The starting design was a 67-residue minibinder that laid two helices and their connecting loop against a largely helical face of its target, a DUF3572 domain-containing protein from Thalassospira.

Target sequence: MNKDAAETLAIRAIAHIAGDEELLQGLIAQTGMGLDDLKAGIGSNEVQCGALEFLLSHEPFLMRFVEDSDYAPEDPARAQIVLSGAPIWQD

Starting binder sequence: SDKERAELQIIIIKQLLKRKYDPAAFIVRKARRIHRGGSRGILRRVLRWLRRNAPPIYREYLRSAAQ

Backbone model:
Amino acid sequence: MNKDAAETLAIRAIAHIAGDEELLQGLIAQTGMGLDDLKAGIGSNEVQCGALEFLLSHEPFLMRFVEDSDYAPEDPARAQIVLSGAPIWQD
Amino acid sequence: SDKERAELQIIIIKQLLKRKYDPAAFIVRKARRIHRGGSRGILRRVLRWLRRNAPPIYREYLRSAAQ
Repeated sequence: MNKDAAETLAIRAIAHIAGDEELLQGLIAQTGMGLDDLKAGIGSNEVQCGALEFLLSHEPFLMRFVEDSDYAPEDPARAQIVLSGAPIWQD
Repeated sequence: SDKERAELQIIIIKQLLKRKYDPAAFIVRKARRIHRGGSRGILRRVLRWLRRNAPPIYREYLRSAAQ
């Protein structure tokens, strides 16, 4: 999976999360990011990786995203690896 | 608020429109999922933006909604 495909998957994952109140509240609780942070950082690796980590940590949410898309169940994990392969981490 | 969440959805759609895959079907599915979720305020704002900025996607949504 190339970087463009991984970023596309991550943005679609954010779209899925943002469209569901339960998922959105869960992401906010897990990451501490608010709506303004998501809006400002949608194209950043930080926000994209955070959304993927959230889904990967909650299998039922992950499976619903996969079911709502054409992705294979392993694609979100592959995308996270690709995006973190040149990591800009902040502790 | 519905306004803030709609703004997020619009920003997401803008990012998807920049990608090299066909975003139309995905965006239409997303709009219908918002509708099923009962978030009419969010849906109205998203569709208004689509009508103005991506008319073919807006028309596809209306066509599929008539089914």

Every structure and binding outcome described here was predicted by computation, and none was measured.

On the binder's first helix, Leu8, Ile11, Ile12 and Leu16 covered a mostly nonpolar patch that included target Ile11, Ala15, Ala18, Leu38 and Ile42. In the loop, binder Arg19 paired with target Asp4 and Glu7. From the second helix, binder Phe26 rested on target Arg12 and Ala15, while binder Arg33 reached target Asp68. Each step altered the binder and was compared with the reference, the best design up to that point.

The first step changed Glu7 to Met and Leu8 to Gln. The glutamate had formed a salt bridge with target Lys39, and the leucine had nestled against target Ala18, Leu38 and Lys39. Predicted affinity decreased sharply, and no reliable binding pose emerged. Losing a charge pair and putting an amide on a nonpolar surface could both have contributed.

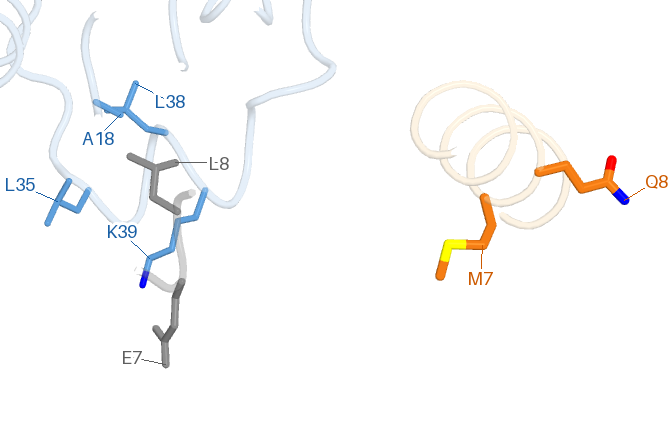
Leu8 to Gln and Glu7 to Met, overlaid on the reference pose, with old side chains gray, new ones orange, and target Ala18, Leu38 and Lys39 blue. These views use one predicted model apiece and draw its polar contacts as dashes; a bond that most other predictions lack is treated as absent in the text.

Next came Arg5 to Val, at a position salt-bridged to target Glu21. Predicted affinity was essentially unchanged, and the starting design remained the reference. Valine leaned on target Leu35 instead, so a nonpolar contact may have offset the missing charge pair.

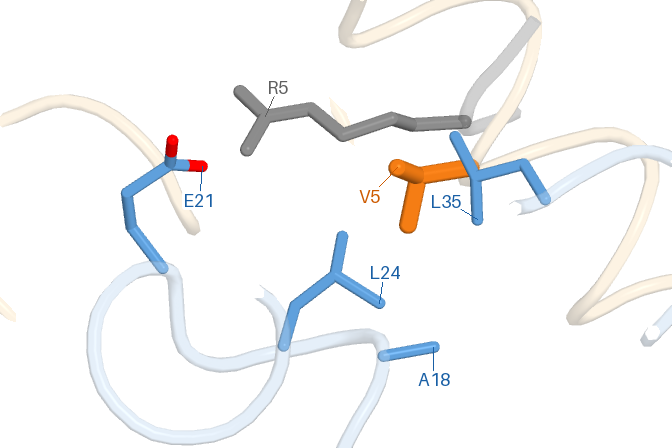
Arg5 to Val, near target Glu21, Leu24 and Leu35.

In the loop, Tyr21 to Glu replaced a ring that lay against target Thr8 and Arg12 and hydrogen-bonded to the latter. Predicted affinity increased, making this variant the reference. The glutamate formed a salt bridge with target Arg12, which binder Leu16 now touched too. A negative charge probably suited that arginine better than a neutral hydroxyl did.

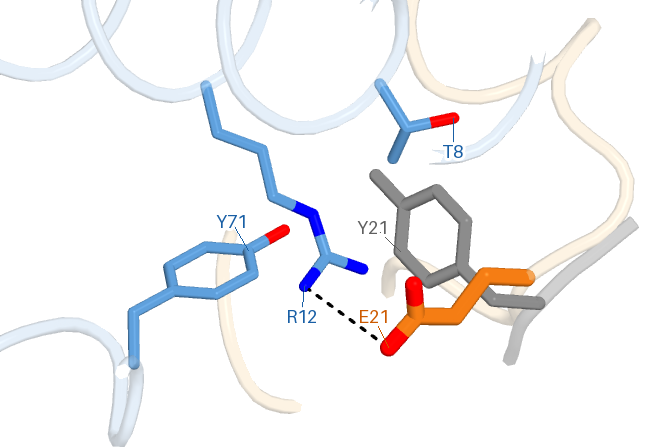
Tyr21 to Glu, beside target Thr8 and Arg12.

Leu16 to Met was then paired with Arg33 to Lys. The leucine had contacted target Ile11 and Arg12, and the arginine had lain against target Asp68 in a salt bridge. The pair decreased predicted affinity. Both new residues kept those partners, but lysine retained only the salt bridge, and binder Arg29 lost its bridge to target Asp70. Either substitution may have loosened the fit.

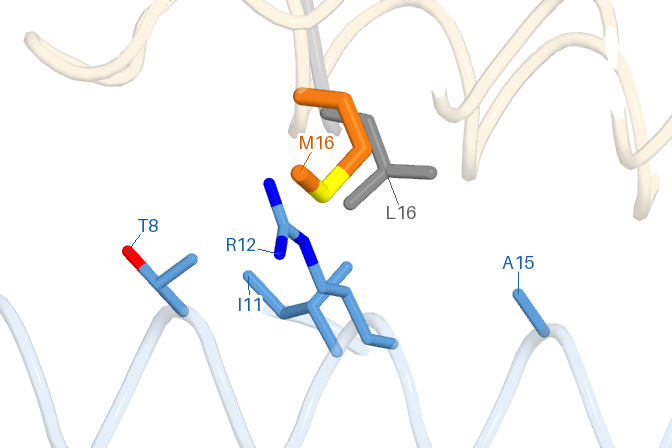
Leu16 to Met, facing target Ile11 and Arg12.

Another step combined Arg19 to Tyr with Arg33 to Lys, again altering the partner of target Asp68. Binder Arg19 had bridged target Asp4 and Glu7 and hydrogen-bonded to target Thr8. There was a large decrease in predicted affinity, and the binder could not be placed reliably. Tyrosine cannot balance those acidic residues, a plausible cause, although it was never tested alone.

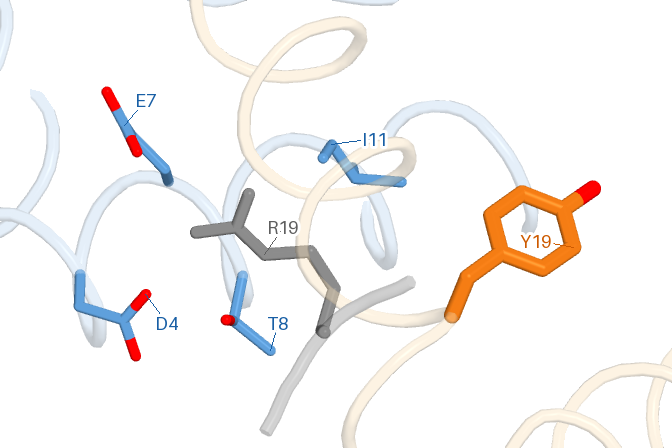
Arg19 to Tyr, overlaid on the reference pose near target Asp4, Glu7 and Thr8.

Leu8 to Lys and Phe26 to Met altered both helices, the first where it met target Ala18, Leu38 and Lys39, the second where it met target Arg12 and Ala15. Predicted affinity decreased steeply, leaving no trustworthy pose to inspect. Burying a charge is generally costly, and removing the aromatic ring may have added to the penalty.

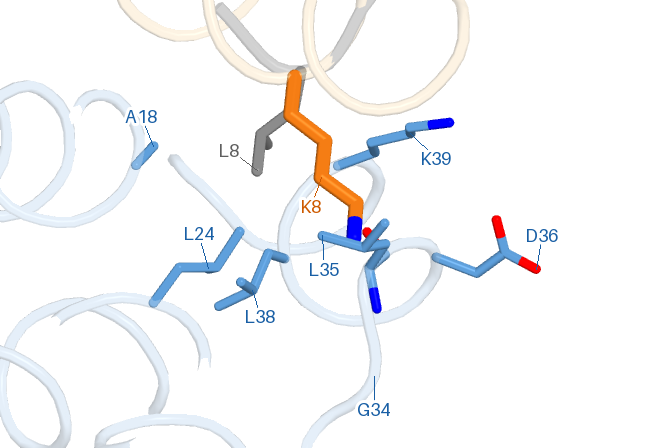
Leu8 to Lys, overlaid on the reference pose among target Ala18, Leu38 and Lys39.

Lys30 to Val replaced a side chain that only grazed target Ala15. Predicted affinity decreased. Valine found no lasting partner, and binder Gln9 lost its hold on target Ala18. A short, beta-branched residue may have lacked reach here and suited the helix poorly.

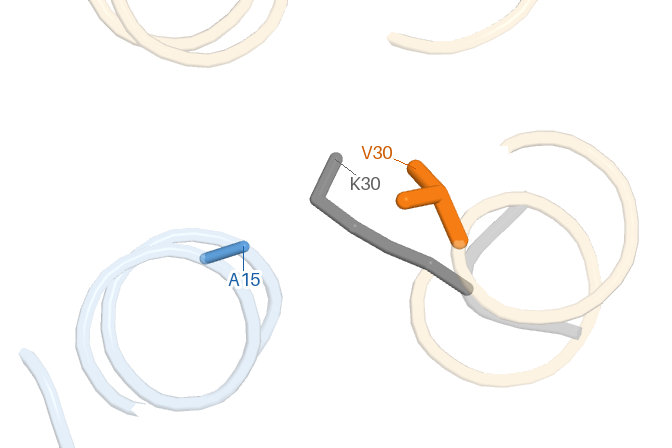
Lys30 to Val, opposite target Ala15.

Ile12 to Leu rearranged the branching of a residue seated on target Ile14, Ala15 and Ile42. Predicted affinity held about level, so the reference stayed. Leucine touched the same residues, although binder Gln15 slipped off target Ile42. The exact shape of isoleucine seemed unimportant.

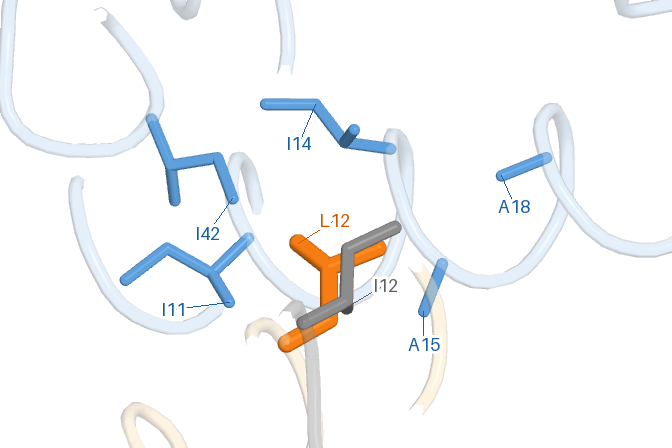
Ile12 to Leu, against target Ile14, Ala15 and Ile42.

The following step changed Gln9 to Leu and Gly37 to Leu. The glutamine had touched target Ala18 and hydrogen-bonded to its backbone, while the glycine had no regular partner. Predicted affinity increased greatly, and both substitutions entered the reference. Binder Leu9 covered target Ala15, Ala18 and Gly19, and binder Leu37 reached target Asp20. Binder Arg33 also shifted from target Asp68 toward target His16 and Asp20. Alanines and glycine leave a shallow surface that leucine can cover well, so added packing probably helped, but the gain cannot be assigned to either substitution.

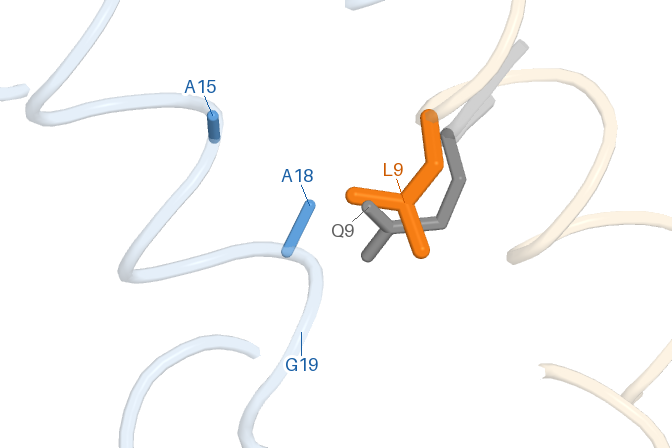
Gln9 to Leu, over target Ala15, Ala18 and Gly19.

Ile34 to Ser put a small polar residue where the second helix rested on target Gly19. A large decrease in predicted affinity followed. Serine made no persistent contact, and binder Leu9 also came away from that glycine. Because glycine has no side chain, the binder probably had to supply the bulk that closed this part of the interface.

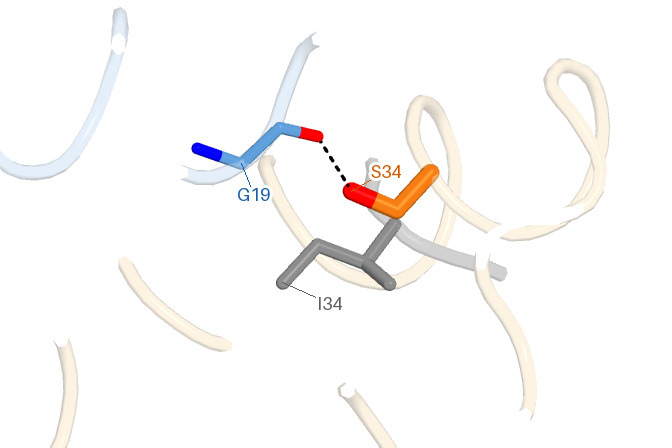
Ile34 to Ser, next to target Gly19.

Ile12 to Ala came together with Lys30 to Leu. The isoleucine had covered target Ile14, Ala15 and Ile42, and the lysine by now hydrogen-bonded to target His16 and paired with target Asp68. Predicted affinity increased, and both were carried forward. The new residues each touched target Ala15, while binder Arg33 regained its salt bridge to target Asp68. Shrinking one side chain and making the other nonpolar may have let the helices settle around the target's alanine, though their separate effects are unknown.

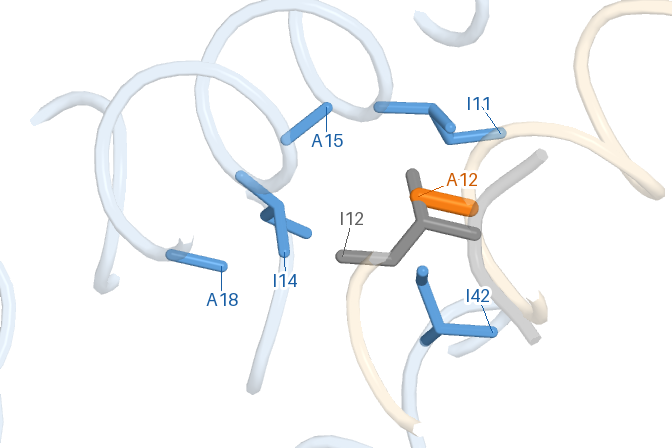
Ile12 to Ala, with target Ile14, Ala15 and Ile42.

Arg5 to Lys and Lys20 to Arg each preserved a positive charge. Binder Arg5 had hydrogen-bonded to the backbone of target Ala18 and Gly19 and lain along target Glu21 and Leu24, while binder Lys20 had just brushed target Asp4. Predicted affinity hardly moved, and neither was kept. The new lysine paired with target Glu21 and still touched target Leu24, and the new arginine rested on target Asp4, apparently an even exchange.

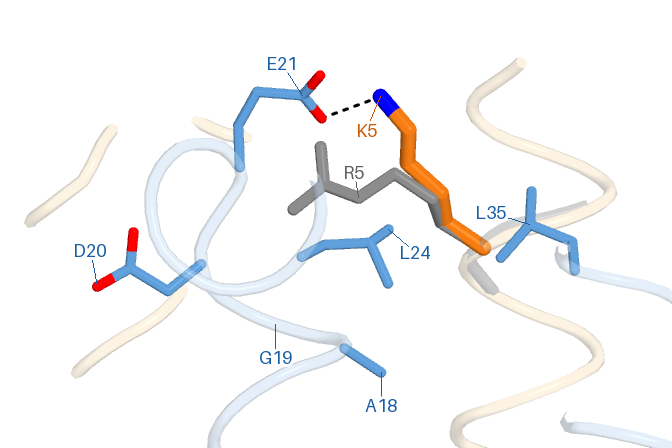
Arg5 to Lys, near target Ala18, Gly19, Glu21 and Leu24.

Leu37 to Met changed the residue lying against target Asp20. With predicted affinity much the same, the reference was retained. Methionine kept that contact, though binder Leu9 drew away from target Ala18 and Gly19. Either nonpolar side chain seemed adequate here.

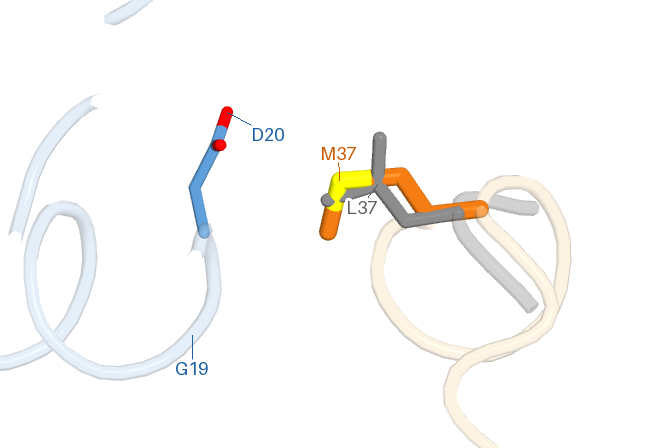
Leu37 to Met, beside target Gly19 and Asp20.

Phe26 to Leu and Leu30 to Ala trimmed neighbors on the second helix. Both had touched target Ala15, and the ring had also met target Arg12 and Ser69. Predicted affinity decreased markedly. Binder Leu26 held only target Arg12, and the alanine had no stable partner. Together, the smaller side chains probably left target Ala15 poorly covered.

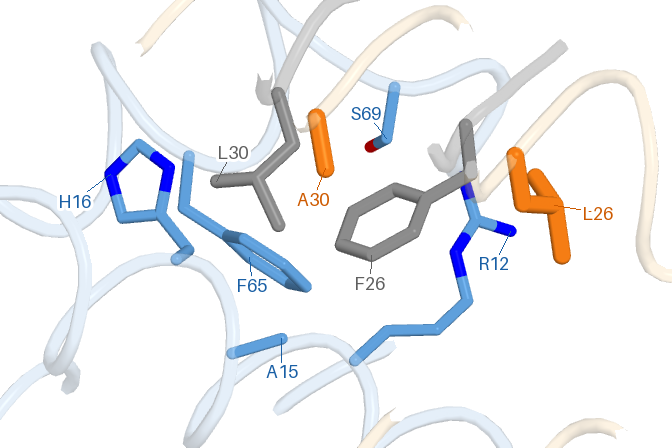
Phe26 to Leu and Leu30 to Ala, around target Arg12, Ala15 and Ser69.

Leu8 to Gln was then tested alone, at the site formed by target Ala18, Leu38 and Lys39. It decreased predicted affinity greatly, and the model gave no dependable pose. This substitution was therefore harmful without any change at binder position 7. Since glutamine is close to leucine in size, polarity was the likelier problem.

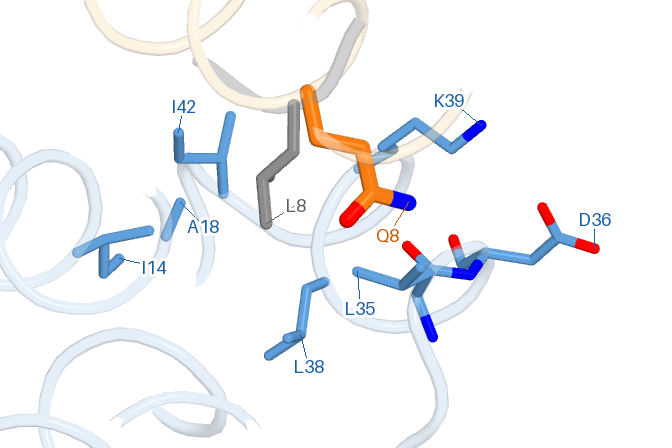
Leu8 to Gln, overlaid on the reference pose by target Ala18, Leu38 and Lys39.

Leu8 to Trp placed a large aromatic group against those same target residues. Predicted affinity decreased sharply. Tryptophan kept the leucine's partners and added target Ile14 and Leu35, while binder Leu9 lost target Gly19. The contacts alone do not explain so large a drop, though the ring may have been too bulky to seat comfortably.

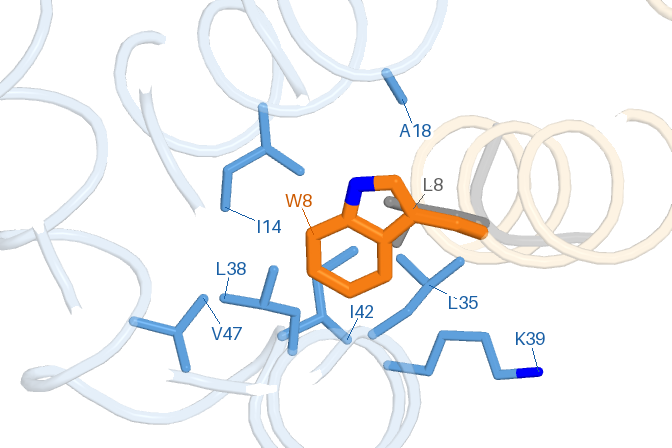
Leu8 to Trp, among target Ile14, Ala18, Leu35, Leu38 and Lys39.

Phe26 to Lys exchanged the ring on target Arg12, Ala15 and Ser69 for a flexible, charged chain. The decrease in predicted affinity was large. Lysine touched target Thr8 and Arg12, bringing positive charges together, and that arginine lost both its salt bridge to binder Glu21 and its hydrogen bond to the backbone of binder Asp22. Repulsion probably compounded the loss of packing.

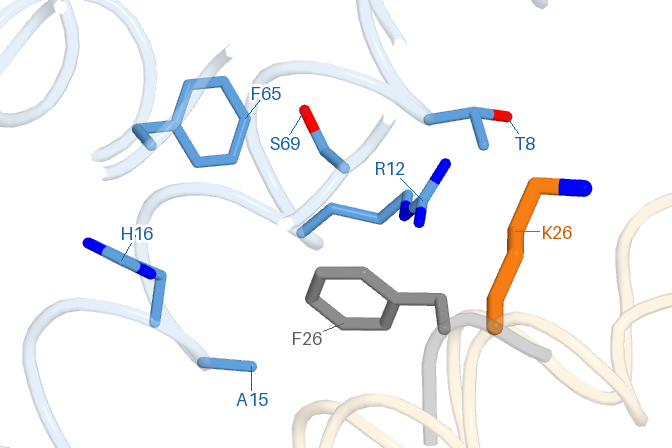
Phe26 to Lys, facing target Thr8, Arg12, Ala15 and Ser69.

Arg5 to Pro was combined with Leu8 to Arg. The original arginine had bonded to the backbone of target Ala18 and Gly19, and the leucine had sat on target Ala18, Leu38 and Lys39. Predicted affinity decreased steeply, with no convincing arrangement of the complex. Proline cannot donate those hydrogen bonds and may have disturbed the helix, while a charge probably suited the leucine's site poorly.

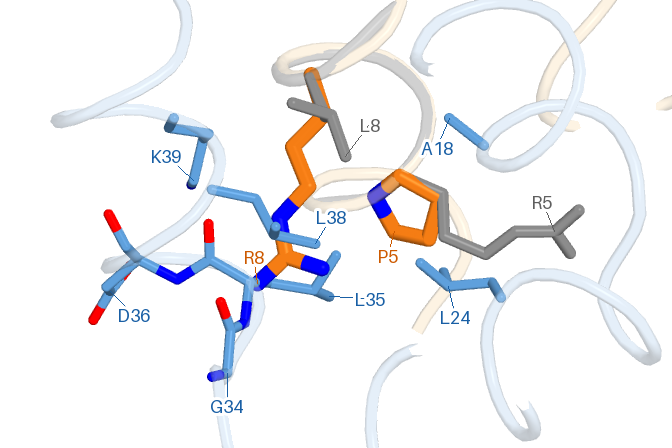
Leu8 to Arg and Arg5 to Pro, overlaid on the reference pose near target Ala18, Leu24, Leu38 and Lys39.

Arg33 to Asp reversed the charge of a residue that bridged target Asp20 and Asp68 and lay against target His16 and Arg64. Predicted affinity decreased. Aspartate made none of those contacts and sat near target Asp68, suggesting that attraction had given way to repulsion.

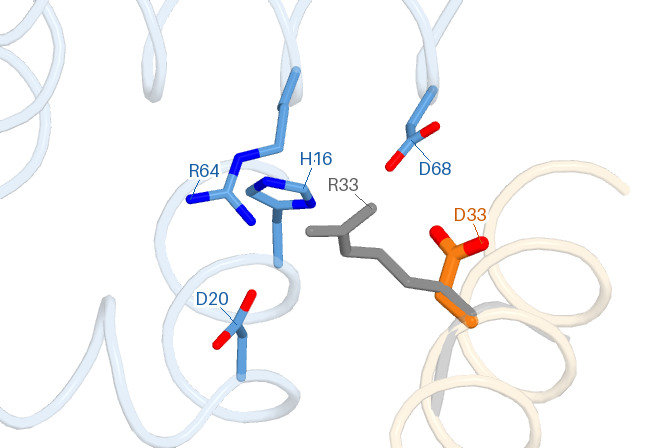
Arg33 to Asp, with target His16, Asp20, Arg64 and Asp68.

The best design overall carried Gln9 to Leu, Ile12 to Ala, Tyr21 to Glu, Lys30 to Leu and Gly37 to Leu. Its predicted affinity was far higher than the starting design's, and its interface was modelled with confidence.

Final binder sequence: SDKERAELLIIAIKQLLKRKEDPAAFIVRLARRIHRLGSRGILRRVLRWLRRNAPPIYREYLRSAAQ

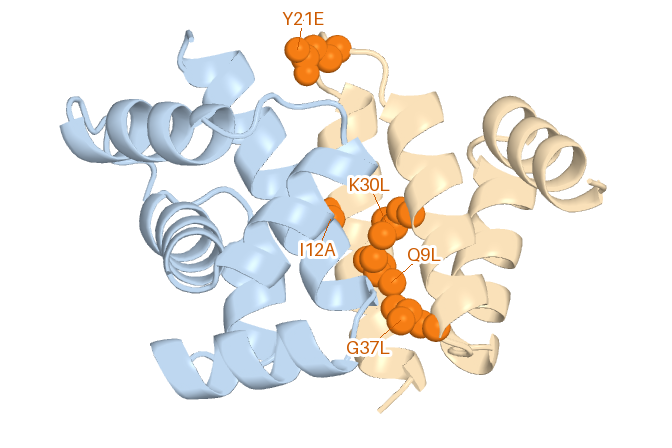
The final complex, with the target pale blue, the binder pale orange and side chains that differ from the start as orange spheres.

For this target, the predictions favor a nonpolar center fitted around target Ala15, Ala18 and Gly19. On the binder, that means leucine at position 8, where every polar, charged or larger replacement fared much worse, along with Phe26 and Ile34. They also favor leucines at binder positions 9, 30 and 37 with alanine at 12, although these arrived in pairs. Binder position 5 tolerated valine or lysine, and position 37 accepted methionine.

Around that center, the predictions favor complementary charges: binder Glu21 for target Arg12, binder Arg33 for target Asp20 and Asp68, and, less certainly, binder Arg19 for target Asp4 and Glu7. They disfavor a positive charge at binder position 26, a negative one at 33, and side chains at 30 or 34 too short to reach the target.